Biochemist: The target is a HicB-like antitoxin domain-containing protein from Chloroflexota, possibly just one domain of it: MEFPALIDGEDGAFGVVFPDIPGVAAMGNTVEEALRNAEDALKDYAIETEVDGEELACPSPMQSVEVPEGSRVVSVSLVLPEVKVS

The starting binder is an antibody Fv, numbered sequentially along each chain: VH: QVQLQQPGAELVKPGASVKLSCKASGYSFNFFFMNWVKQRPGQGLEWIGNILSYDGYTHYNEKFKNKATLTVDTSSSTAYMQLSSLTSDDSAVYYCANLYGEKSYWGQGTLVTVSA VL: DIVMTQAAPSVPVTPGESVSISCRSSKSVVSSSGISLLYWFLQRPGQSPQLLIYRATNRLSGVPDRFSGSGSGTAFTLRISRVEAEDVGVYYCLQNLRLRYTFGAGTKLELK

Backbone model:
């Protein structure tokens, strides 16, 4: 699954937020680090949502996302966890 | 240069409420969590909760969910924490803080004194 | 729900000695990418906490190399070689897995 994310920052302080997923964010010193941390945050969100028995948010199309001045939209992949055998 | 500015002190009466501010500068406020931390005199650090400026989503330490209310004003890059029904146990220094990777930013703290 | 435990509330030390401060977590503080989200802070009287070690083992730029962090998963150690008078204060461990903070109770480093 691919989620749109917004990234903004400079000078070793980048933030990443997910328009479709309230309260999920990541940070990093570089764009690359921030995006890696965003992948981790998205995985953690998916795990917690599944444990709670809730459905994952549905990703919006990239072009439908409002992009605030100074930020840019990027795509962050979610690799779904293995199917559990209980 | 990242800065978190907090007023130095607040003197309040038992049973009242107080709203503490933390004005941020030098980074993209909207894309970061703001954390709040309590420290009673001579005691350790306790996490109260955080708020994501982008969407106003909050996480609370269970101990504080009925004591603290976190808000943000993105137009002024200011985070707020309201403390309600104040008692002497609420007398403490309250910090706002941001921590990510190697970056650690703390306000200087607001000393709240609850006194009759 | 993660509890951070610093078993020693204080550690007396003579300048020039080396000390270790321990921190344990009730659950793993490792992110999905294998990084221990464990931090060490020093707080001197009347000051805000100062970061020393991030991600368990990485010393912040400007922190003397006599400070080192080790451990992973649930057990962590801050080592201070050749303690100096300026090192006194309270040392806290912090975890921030999923951006929720939990502090240890602190370990006070005191000169004998």
């Amino acid at each position: 699954m691919e989620f749109p994310a917004l990234i903004d920052g400079e000078d070793g302080a980048f933030g990443v937020v997910f328009p479709d997923i309230p309260g999920v964010a990541a940070m990093g010193n570089t764009v690359e680090e921030a995006l890696r941390n965003a992948e981790d945050a998205l995985k953690d969100y998916a795990i917690e949502t599944e444990v709670d028995g809730e459905e994952l948010a549905c990703p919006s199309p990239m072009q439908s996302v409002e992009v605030p001045e100074g930020s840019r939209v990027v795509s962050v992949s979610l690799v779904l966890p293995e199917v559990k055998v209980s | 240069q990242v800065q978190l500015q907090q007023p130095g002190a607040e003197l309040v009466k038992p049973g009242a409420s107080v709203k503490l501010s933390c004005k941020a500068s030098g980074y993209s406020f909207n894309f970061f969590f703001m954390n709040w931390v309590k420290q009673r005199p001579g005691q350790g650090l306790e996490w109260i909760g955080n708020i994501l400026s982008y969407d106003g989503y909050t996480h609370y330490n269970e101990k504080f969910k009925n004591k603290a209310t976190l808000t943000v004003d993105t137009s002024s890059s200011t985070a707020y924490m309201q403390l309600s029904s104040l008692t002497s146990d609420d007398s403490a220094v309250y910090y706002c803080a941001n921590l990510y990777g190697e970056k650690s930013y703390w306000g200087q703290g607001t000393l709240v004194t609850v006194s009759a | 729900d993660i509890v951070m435990t610093q078993a020693a509330p204080s550690v007396p030390v003579t300048p020039g000695e080396s000390v270790s401060i321990s921190c344990r977590s009730s659950k793993s503080v490792v992110s999905s990418s294998g990084i221990s989200l464990l931090y060490w802070f020093l707080q001197r009287p009347g000051q805000s906490p100062q970061l020393l070690i991030y991600r368990a083992t990485n010393r912040l730029s400007g922190v003397p190399d006599r400070f080192s962090g080790s451990g992973s998963g649930t057990a962590f150690t801050l080592r201070i070689s050749r303690v100096e008078a300026e090192d006194v204060g309270v040392y806290y461990c912090l975890q921030n897995l999923r951006l929720r903070y939990t502090f240890g109770a602190g370990t006070k480093l005191e000169l004998k």

Where do the two meet?

Structural biologist: The heavy chain covers target strands bearing Leu6, Val17, Ala25 and Met27, plus the loop at Pro22 and Gly23. The light chain faces an acidic helical surface that includes target Glu33, Asp40, Asp44 and Glu48. These complexes are computed, and every outcome is a prediction rather than a measurement.

Biochemist: What happens with heavy-chain Phe33 to Asn, plus light-chain Ser33 to Thr and Leu99 to Met?

Structural biologist: The mutant is predicted to be tolerated, with no gain, so the starting design stays. Heavy-chain Asn33 gives up the ring's contacts with target Gly23 and Ala25. Light-chain Thr33 touches target Asp40 without serine's hydrogen bond, while Met99, like the leucine, only grazes the target.

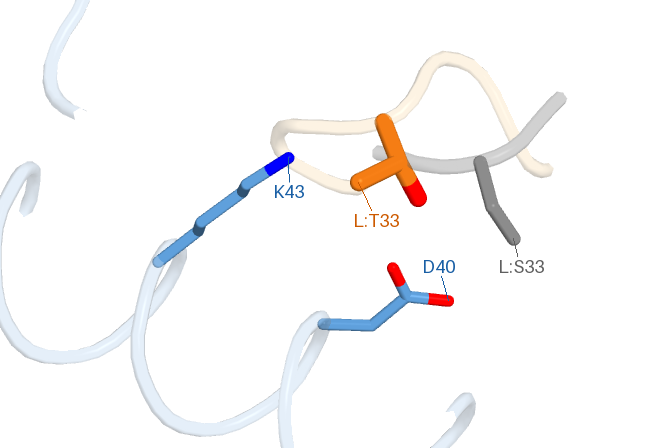
Light-chain Ser33 to Thr beside target Asp40 and Lys43, with the old side chain gray, the new one orange and target residues blue. The close-ups each come from a single predicted structure, whose polar contacts are dashed; the discussion ignores those that don't recur across predictions.

Biochemist: And heavy-chain Phe32 to Tyr and Leu52 to Tyr, with light-chain Arg98 to Met?

Structural biologist: That comes out far behind the start in the prediction. Light-chain Met98 still lies against target Asp44 and Glu48 but cannot form arginine's salt bridge to Glu48. Heavy-chain Tyr32 loses steady contact, and Tyr52 trades contact with target Gly23 for a hydrogen bond to the target's Val16 backbone. Heavy-chain Asp55 also loses its bond to target Gly23. No single mutation can be blamed.

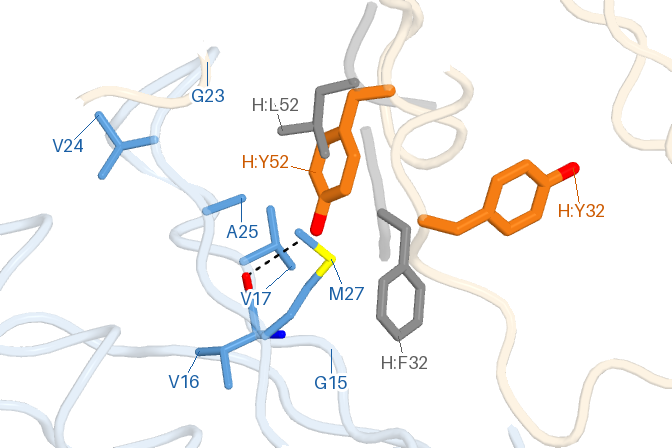
Heavy-chain Leu52 to Tyr and Phe32 to Tyr near target Val16, Val17, Ala25 and Met27.

Biochemist: What about heavy-chain Leu99 to Phe alone?

Structural biologist: It is level with the start by the score and is not kept. Either side chain only brushes target Met27, so the larger ring apparently finds little extra surface to bury.

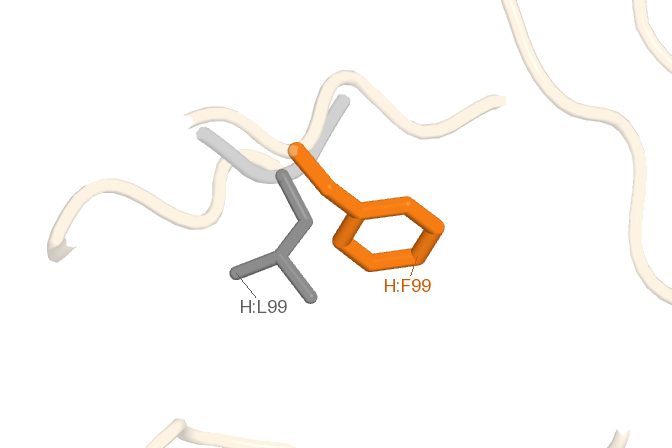
Heavy-chain Leu99 to Phe, with no target residue close enough to draw.

Biochemist: Suppose we combine heavy-chain Tyr57 to Leu with light-chain Ser31 to Asp and Arg98 to Gly.

Structural biologist: The calculation strongly disfavors it. Light-chain Gly98 forfeits the salt bridge, and Asp31 brings a negative charge near target Glu33, both plausibly costly against an acidic surface. Heavy-chain Leu57 keeps contact with target Gly23 but loses Pro22. The binder also shifts on the target.

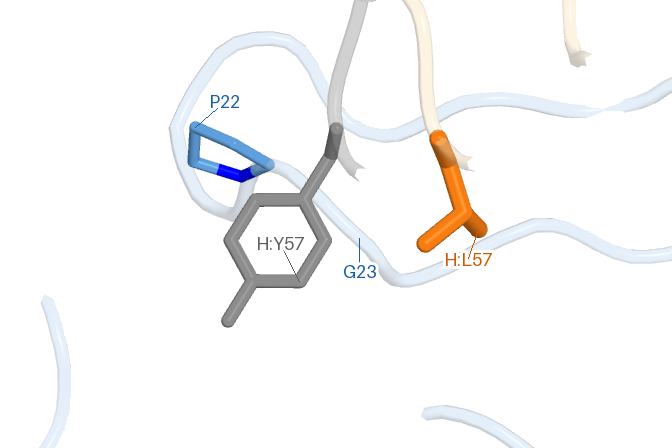
Heavy-chain Tyr57 to Leu beside target Pro22 and Gly23.

Biochemist: How does heavy-chain Glu102 to Leu fare with light-chain Ser33 to Ala and Arg98 to Gln?

Structural biologist: It is inferior to the start by the score. Heavy-chain Leu102 cannot hydrogen-bond to target Asn29 as glutamate does, and light-chain Ala33 loses the bond to target Asp40. Light-chain Gln98 reaches target Glu48 with a hydrogen bond instead of a salt bridge. These polar losses may add up.

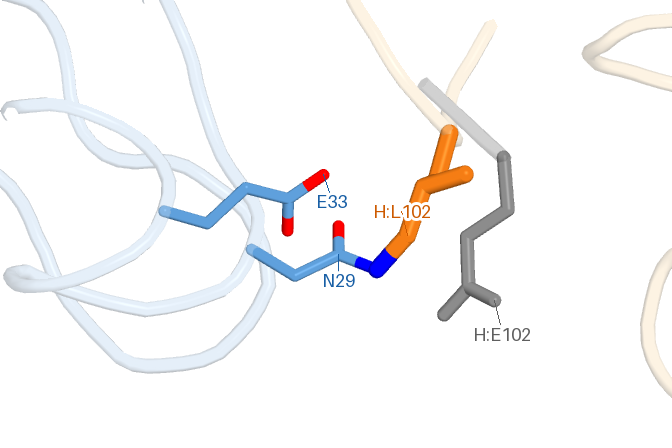
Heavy-chain Glu102 to Leu near target Asn29 and Glu33.

Biochemist: What of heavy-chain Phe32 to Ala and Phe33 to Leu, with light-chain Ser32 to Asp?

Structural biologist: The prediction is about unchanged, so the start remains. Both heavy-chain positions lose their contacts, and light-chain Asp32 exchanges a hydrogen bond to target Asp40 for a place near the like-charged target Asp44. The contacts do not explain why this costs nothing overall.

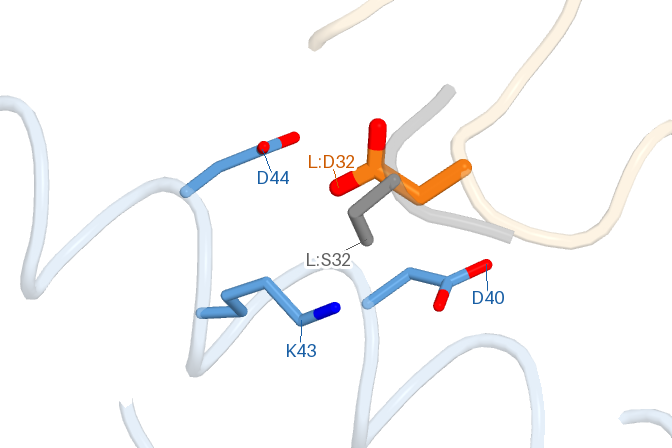
Light-chain Ser32 to Asp near target Asp40, Lys43 and Asp44.

Biochemist: And heavy-chain Phe32 to Ser by itself?

Structural biologist: That is predicted to be advantageous, and it becomes the best design so far. The phenylalanine rests against target Phe14, Gly15 and Met27, whereas serine only skims Met27. Lost contact does not explain a gain; perhaps the ring fits awkwardly, which would be consistent with the tolerated alanine mutant.

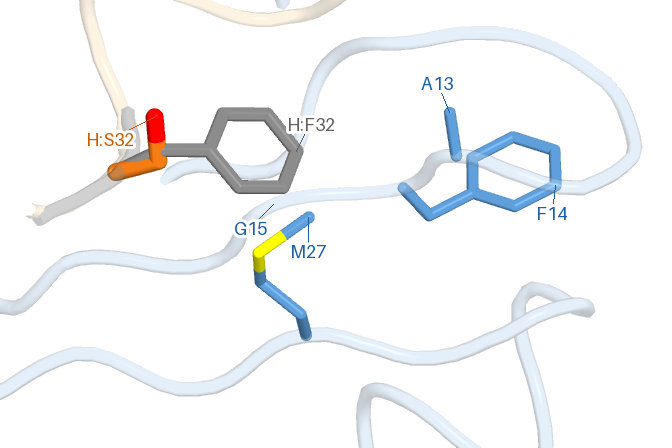
Heavy-chain Phe32 to Ser near target Phe14, Gly15 and Met27.

Biochemist: From there, what about heavy-chain Ser32 to Asn, Tyr100 to Phe and Lys103 to Tyr?

Structural biologist: It ties with the best design so far in the prediction and is set aside. Heavy-chain Asn32 meets target Met27, Phe100 adds target Asn37, and Tyr103 lies on target Met27 and Gly28, where lysine only grazes target Gly12 and Asn29. More contact need not improve a design.

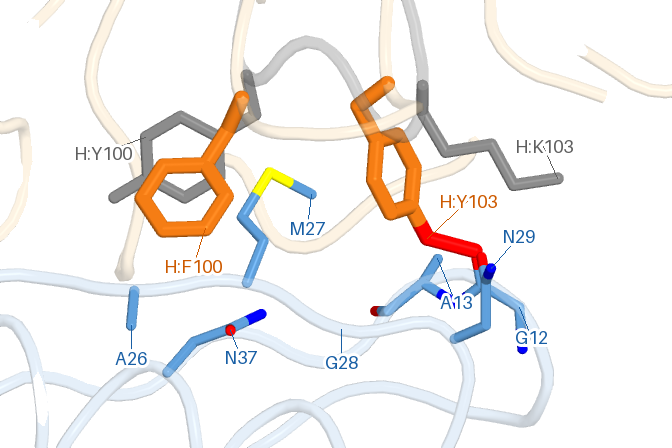
Heavy-chain Tyr100 to Phe and Lys103 to Tyr around target Ala26, Met27, Gly28 and Asn37.

Biochemist: Take heavy-chain Tyr57 to Phe, with light-chain Ile35 to Lys and Thr57 to Ser.

Structural biologist: This mutant is favored by the calculation, and all three mutations carry forward. Light-chain Lys35 forms a salt bridge with target Asp40, which isoleucine hardly reaches, and light-chain Arg98 gains one with target Asp52. Heavy-chain Phe57 still covers target Pro22 and Gly23, while light-chain position 57 has no stable contact either way. Charge pairing is the likeliest explanation, though it is not isolated.

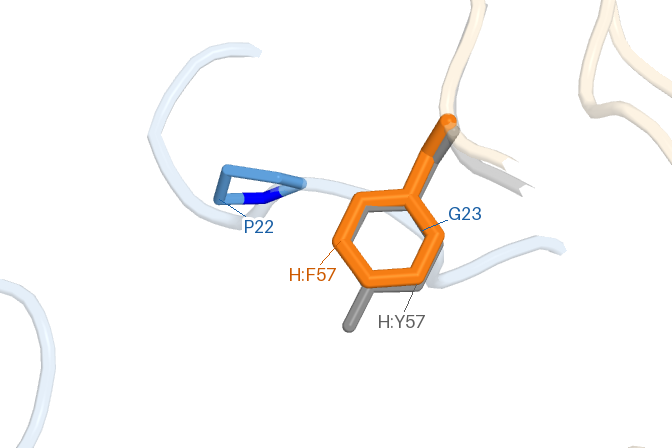
Heavy-chain Tyr57 to Phe beside target Pro22 and Gly23.

Biochemist: What follows from heavy-chain Asn30 to Pro, Phe31 to Arg and Phe33 to Met?

Structural biologist: They are predicted to be severely damaging together. Heavy-chain Arg31 gains a salt bridge to target Asp8 but abandons target Leu6 and Ile7, suggesting that charge poorly replaces a ring on this largely nonpolar patch. Heavy-chain Met33 retains only a glancing contact with target Gly23, and Pro30 may constrain its own loop. The bridge to target Asp52 disappears too.

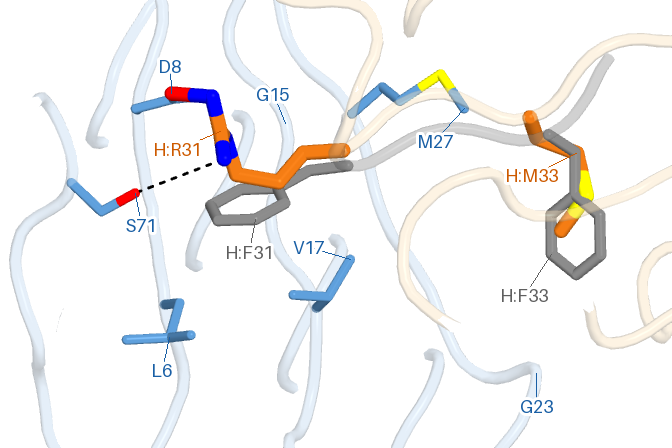
Heavy-chain Phe31 to Arg and Phe33 to Met near target Leu6, Asp8, Val17 and Gly23.

Biochemist: And heavy-chain Lys103 to Asn?

Structural biologist: It is predicted to be tolerated, without displacing the best design so far. Asparagine keeps the hydrogen bond to target Asn29 but loses the one to the target's Gly12 backbone, and heavy-chain Glu102 loses its own bond to Asn29. Neither those bonds nor this positive charge seems essential.

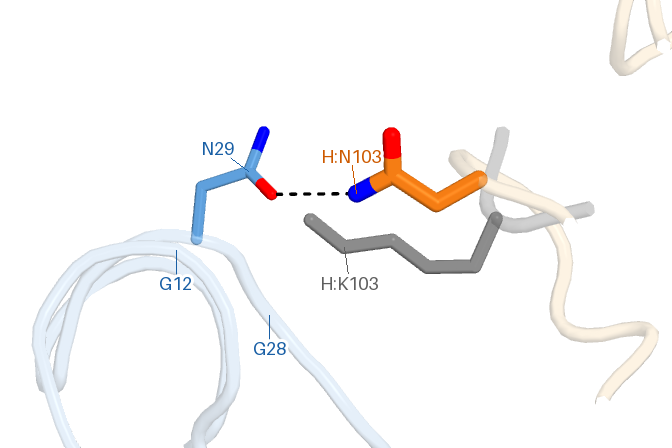
Heavy-chain Lys103 to Asn near target Gly12, Gly28 and Asn29.

Biochemist: How about heavy-chain Phe33 to His and Phe57 to Pro, with light-chain Arg98 to Glu?

Structural biologist: By the score, that is far inferior. Light-chain Glu98 loses the bridge to target Asp52 and sits near target Glu48, so repulsion probably replaces attraction. Heavy-chain His33 swaps the old packing for a hydrogen bond to the target's Gly23 backbone. Heavy-chain Pro57 retains its loop contacts, though either heavy-chain mutation could contribute.

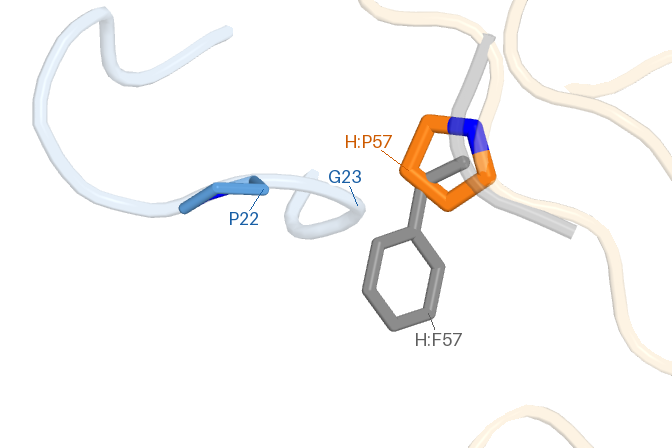
Heavy-chain Phe57 to Pro beside target Pro22 and Gly23.

Biochemist: Consider heavy-chain Ser28 to Gly and Tyr100 to Gly, with light-chain Ser33 to Gly.

Structural biologist: The mutant comes out behind in the prediction. Heavy-chain Gly28 lacks the hydroxyl that bonds to target Asp8, and Gly100 gives up the ring's contacts with target Ala26, Met27 and Asn37. Light-chain Gly33 loses a backbone hydrogen bond to target Asp44. The glycines may also loosen the binding loops.

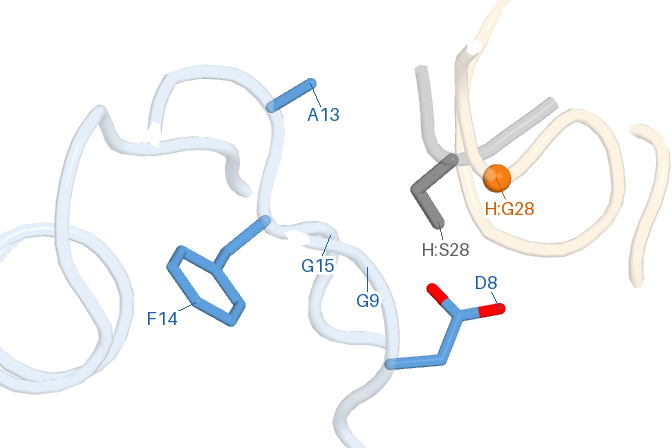
Heavy-chain Ser28 to Gly near target Asp8 and Ala13.

Biochemist: What about heavy-chain Ser104 to Thr, with light-chain Ser32 to Gly and Leu60 to His?

Structural biologist: It comes out ahead in the prediction and becomes the best design so far. Light-chain Gly32 keeps its backbone hydrogen bond to target Asp44 while shedding serine's packing against target Asp44 and Ile47. The other two positions have no stable target contact before or after. Elsewhere, heavy-chain Phe31 adds target Val16, heavy-chain Lys103 meets target Met27, and light-chain Lys35 settles against target Asp40. A subtle resettling may help, but the cause is unclear.

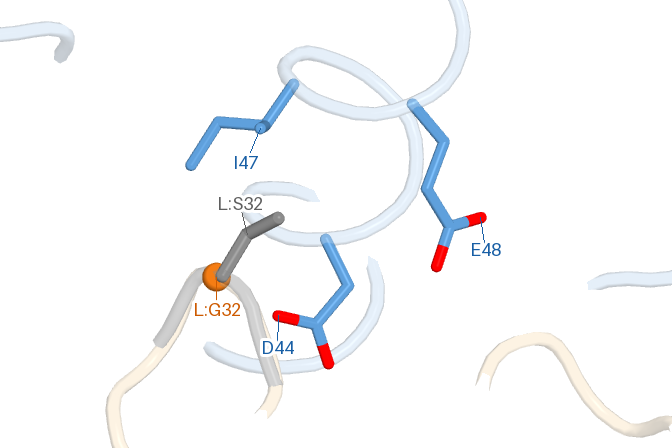
Light-chain Ser32 to Gly near target Asp44, Ile47 and Glu48.

Biochemist: Then heavy-chain Phe31 to Leu and Asp55 to Gly, with light-chain Ser31 to Leu?

Structural biologist: That is heavily disfavored by the calculation. Heavy-chain Leu31 keeps much of the ring's patch but misses target Val16 and Ser71. Heavy-chain Gly55 loses the hydrogen bond to the target's Gly23 backbone, and heavy-chain Phe33 and Leu52 also come away from Gly23. Light-chain Leu31 makes fuller contact with target Asp44, evidently without compensating.

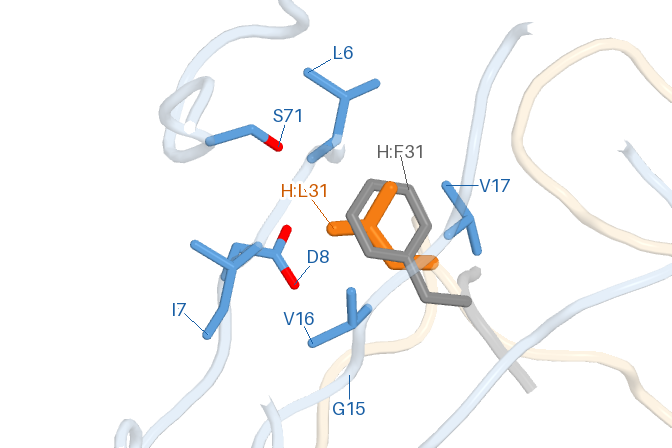
Heavy-chain Phe31 to Leu among target Leu6, Val16, Val17 and Ser71.

Biochemist: What happens with heavy-chain Leu52 to Gln and Tyr54 to Pro, plus light-chain Ser33 to Lys?

Structural biologist: The prediction puts it far behind. No reliable arrangement of the complex emerges, so the new contacts are unknown. In the best design so far, heavy-chain Leu52 and Tyr54 cover nonpolar surface around target Val17, and light-chain Ser33 hydrogen-bonds to target Asp44. Disrupting those could account for it.

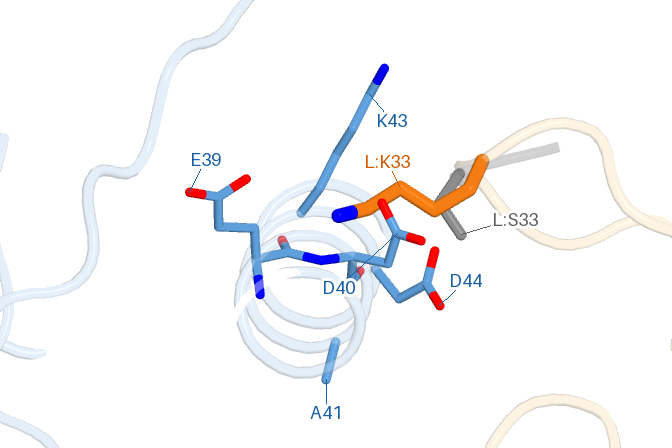
Light-chain Ser33 to Lys, laid onto the earlier design's pose, near target Asp40, Lys43 and Asp44.

Biochemist: And heavy-chain Tyr100 to Phe alone?

Structural biologist: The calculation has no real preference, so tyrosine stays. Both rings rest on target Ala26 and Met27, and phenylalanine adds target Asn37. The hydroxyl appears dispensable.

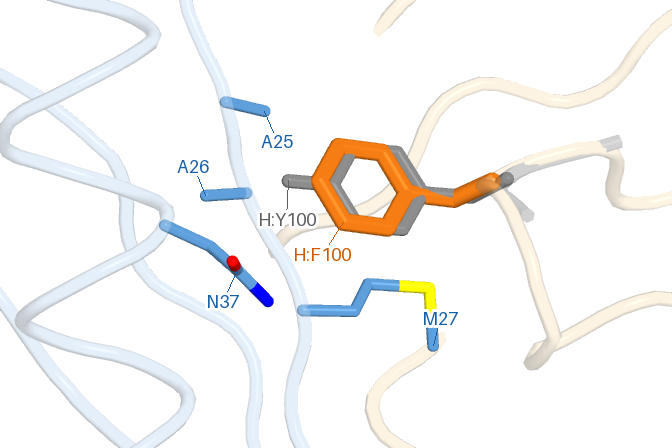
Heavy-chain Tyr100 to Phe near target Ala26, Met27 and Asn37.

Biochemist: Which design is best overall?

Structural biologist: The one carrying heavy-chain Phe32 to Ser, Tyr57 to Phe and Ser104 to Thr, with light-chain Ser32 to Gly, Ile35 to Lys, Thr57 to Ser and Leu60 to His. It is far superior to the start by the score, and its interface is confidently modeled: VH: QVQLQQPGAELVKPGASVKLSCKASGYSFNFSFMNWVKQRPGQGLEWIGNILSYDGFTHYNEKFKNKATLTVDTSSSTAYMQLSSLTSDDSAVYYCANLYGEKTYWGQGTLVTVSA VL: DIVMTQAAPSVPVTPGESVSISCRSSKSVVSGSGKSLLYWFLQRPGQSPQLLIYRASNRHSGVPDRFSGSGSGTAFTLRISRVEAEDVGVYYCLQNLRLRYTFGAGTKLELK

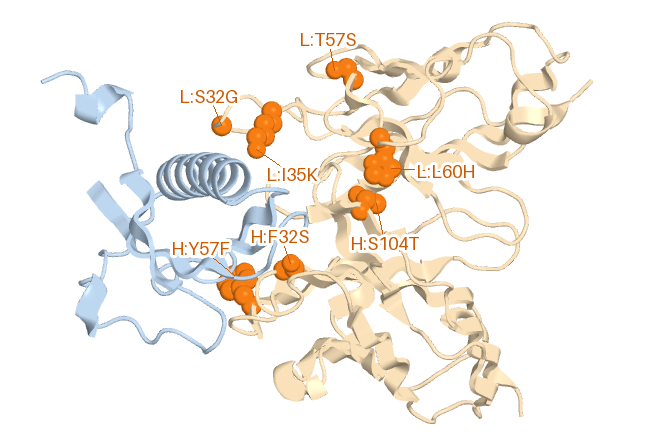
The final complex, with the target pale blue, the binder pale orange and side chains that differ from the start as orange spheres.

Biochemist: So what does this target want from a binder?

Structural biologist: The predictions favor nonpolar coverage of its strands and neighboring loop. That means heavy-chain Phe31 over target Leu6 and Val17, heavy-chain Leu52 and Tyr54 alongside, and aromatic rings at heavy-chain 57 and 100. Heavy-chain Ser28 and Asp55 supply hydrogen bonds to target Asp8 and Gly23. At heavy-chain 32, serine is favored over phenylalanine, the only gain traced to a single mutation.

Against the acidic helical surface, the predictions favor positive light-chain Lys35 and Arg98, with small residues at light-chain 32 and 33 bonding to target Asp44. Every mutant replacing light-chain Arg98, heavy-chain Phe31 or heavy-chain Leu52 falls behind, although always with other mutations present. On that evidence, avoid neutralizing or reversing that arginine's charge, and avoid thinning the nonpolar cover around target Val17 or making it polar.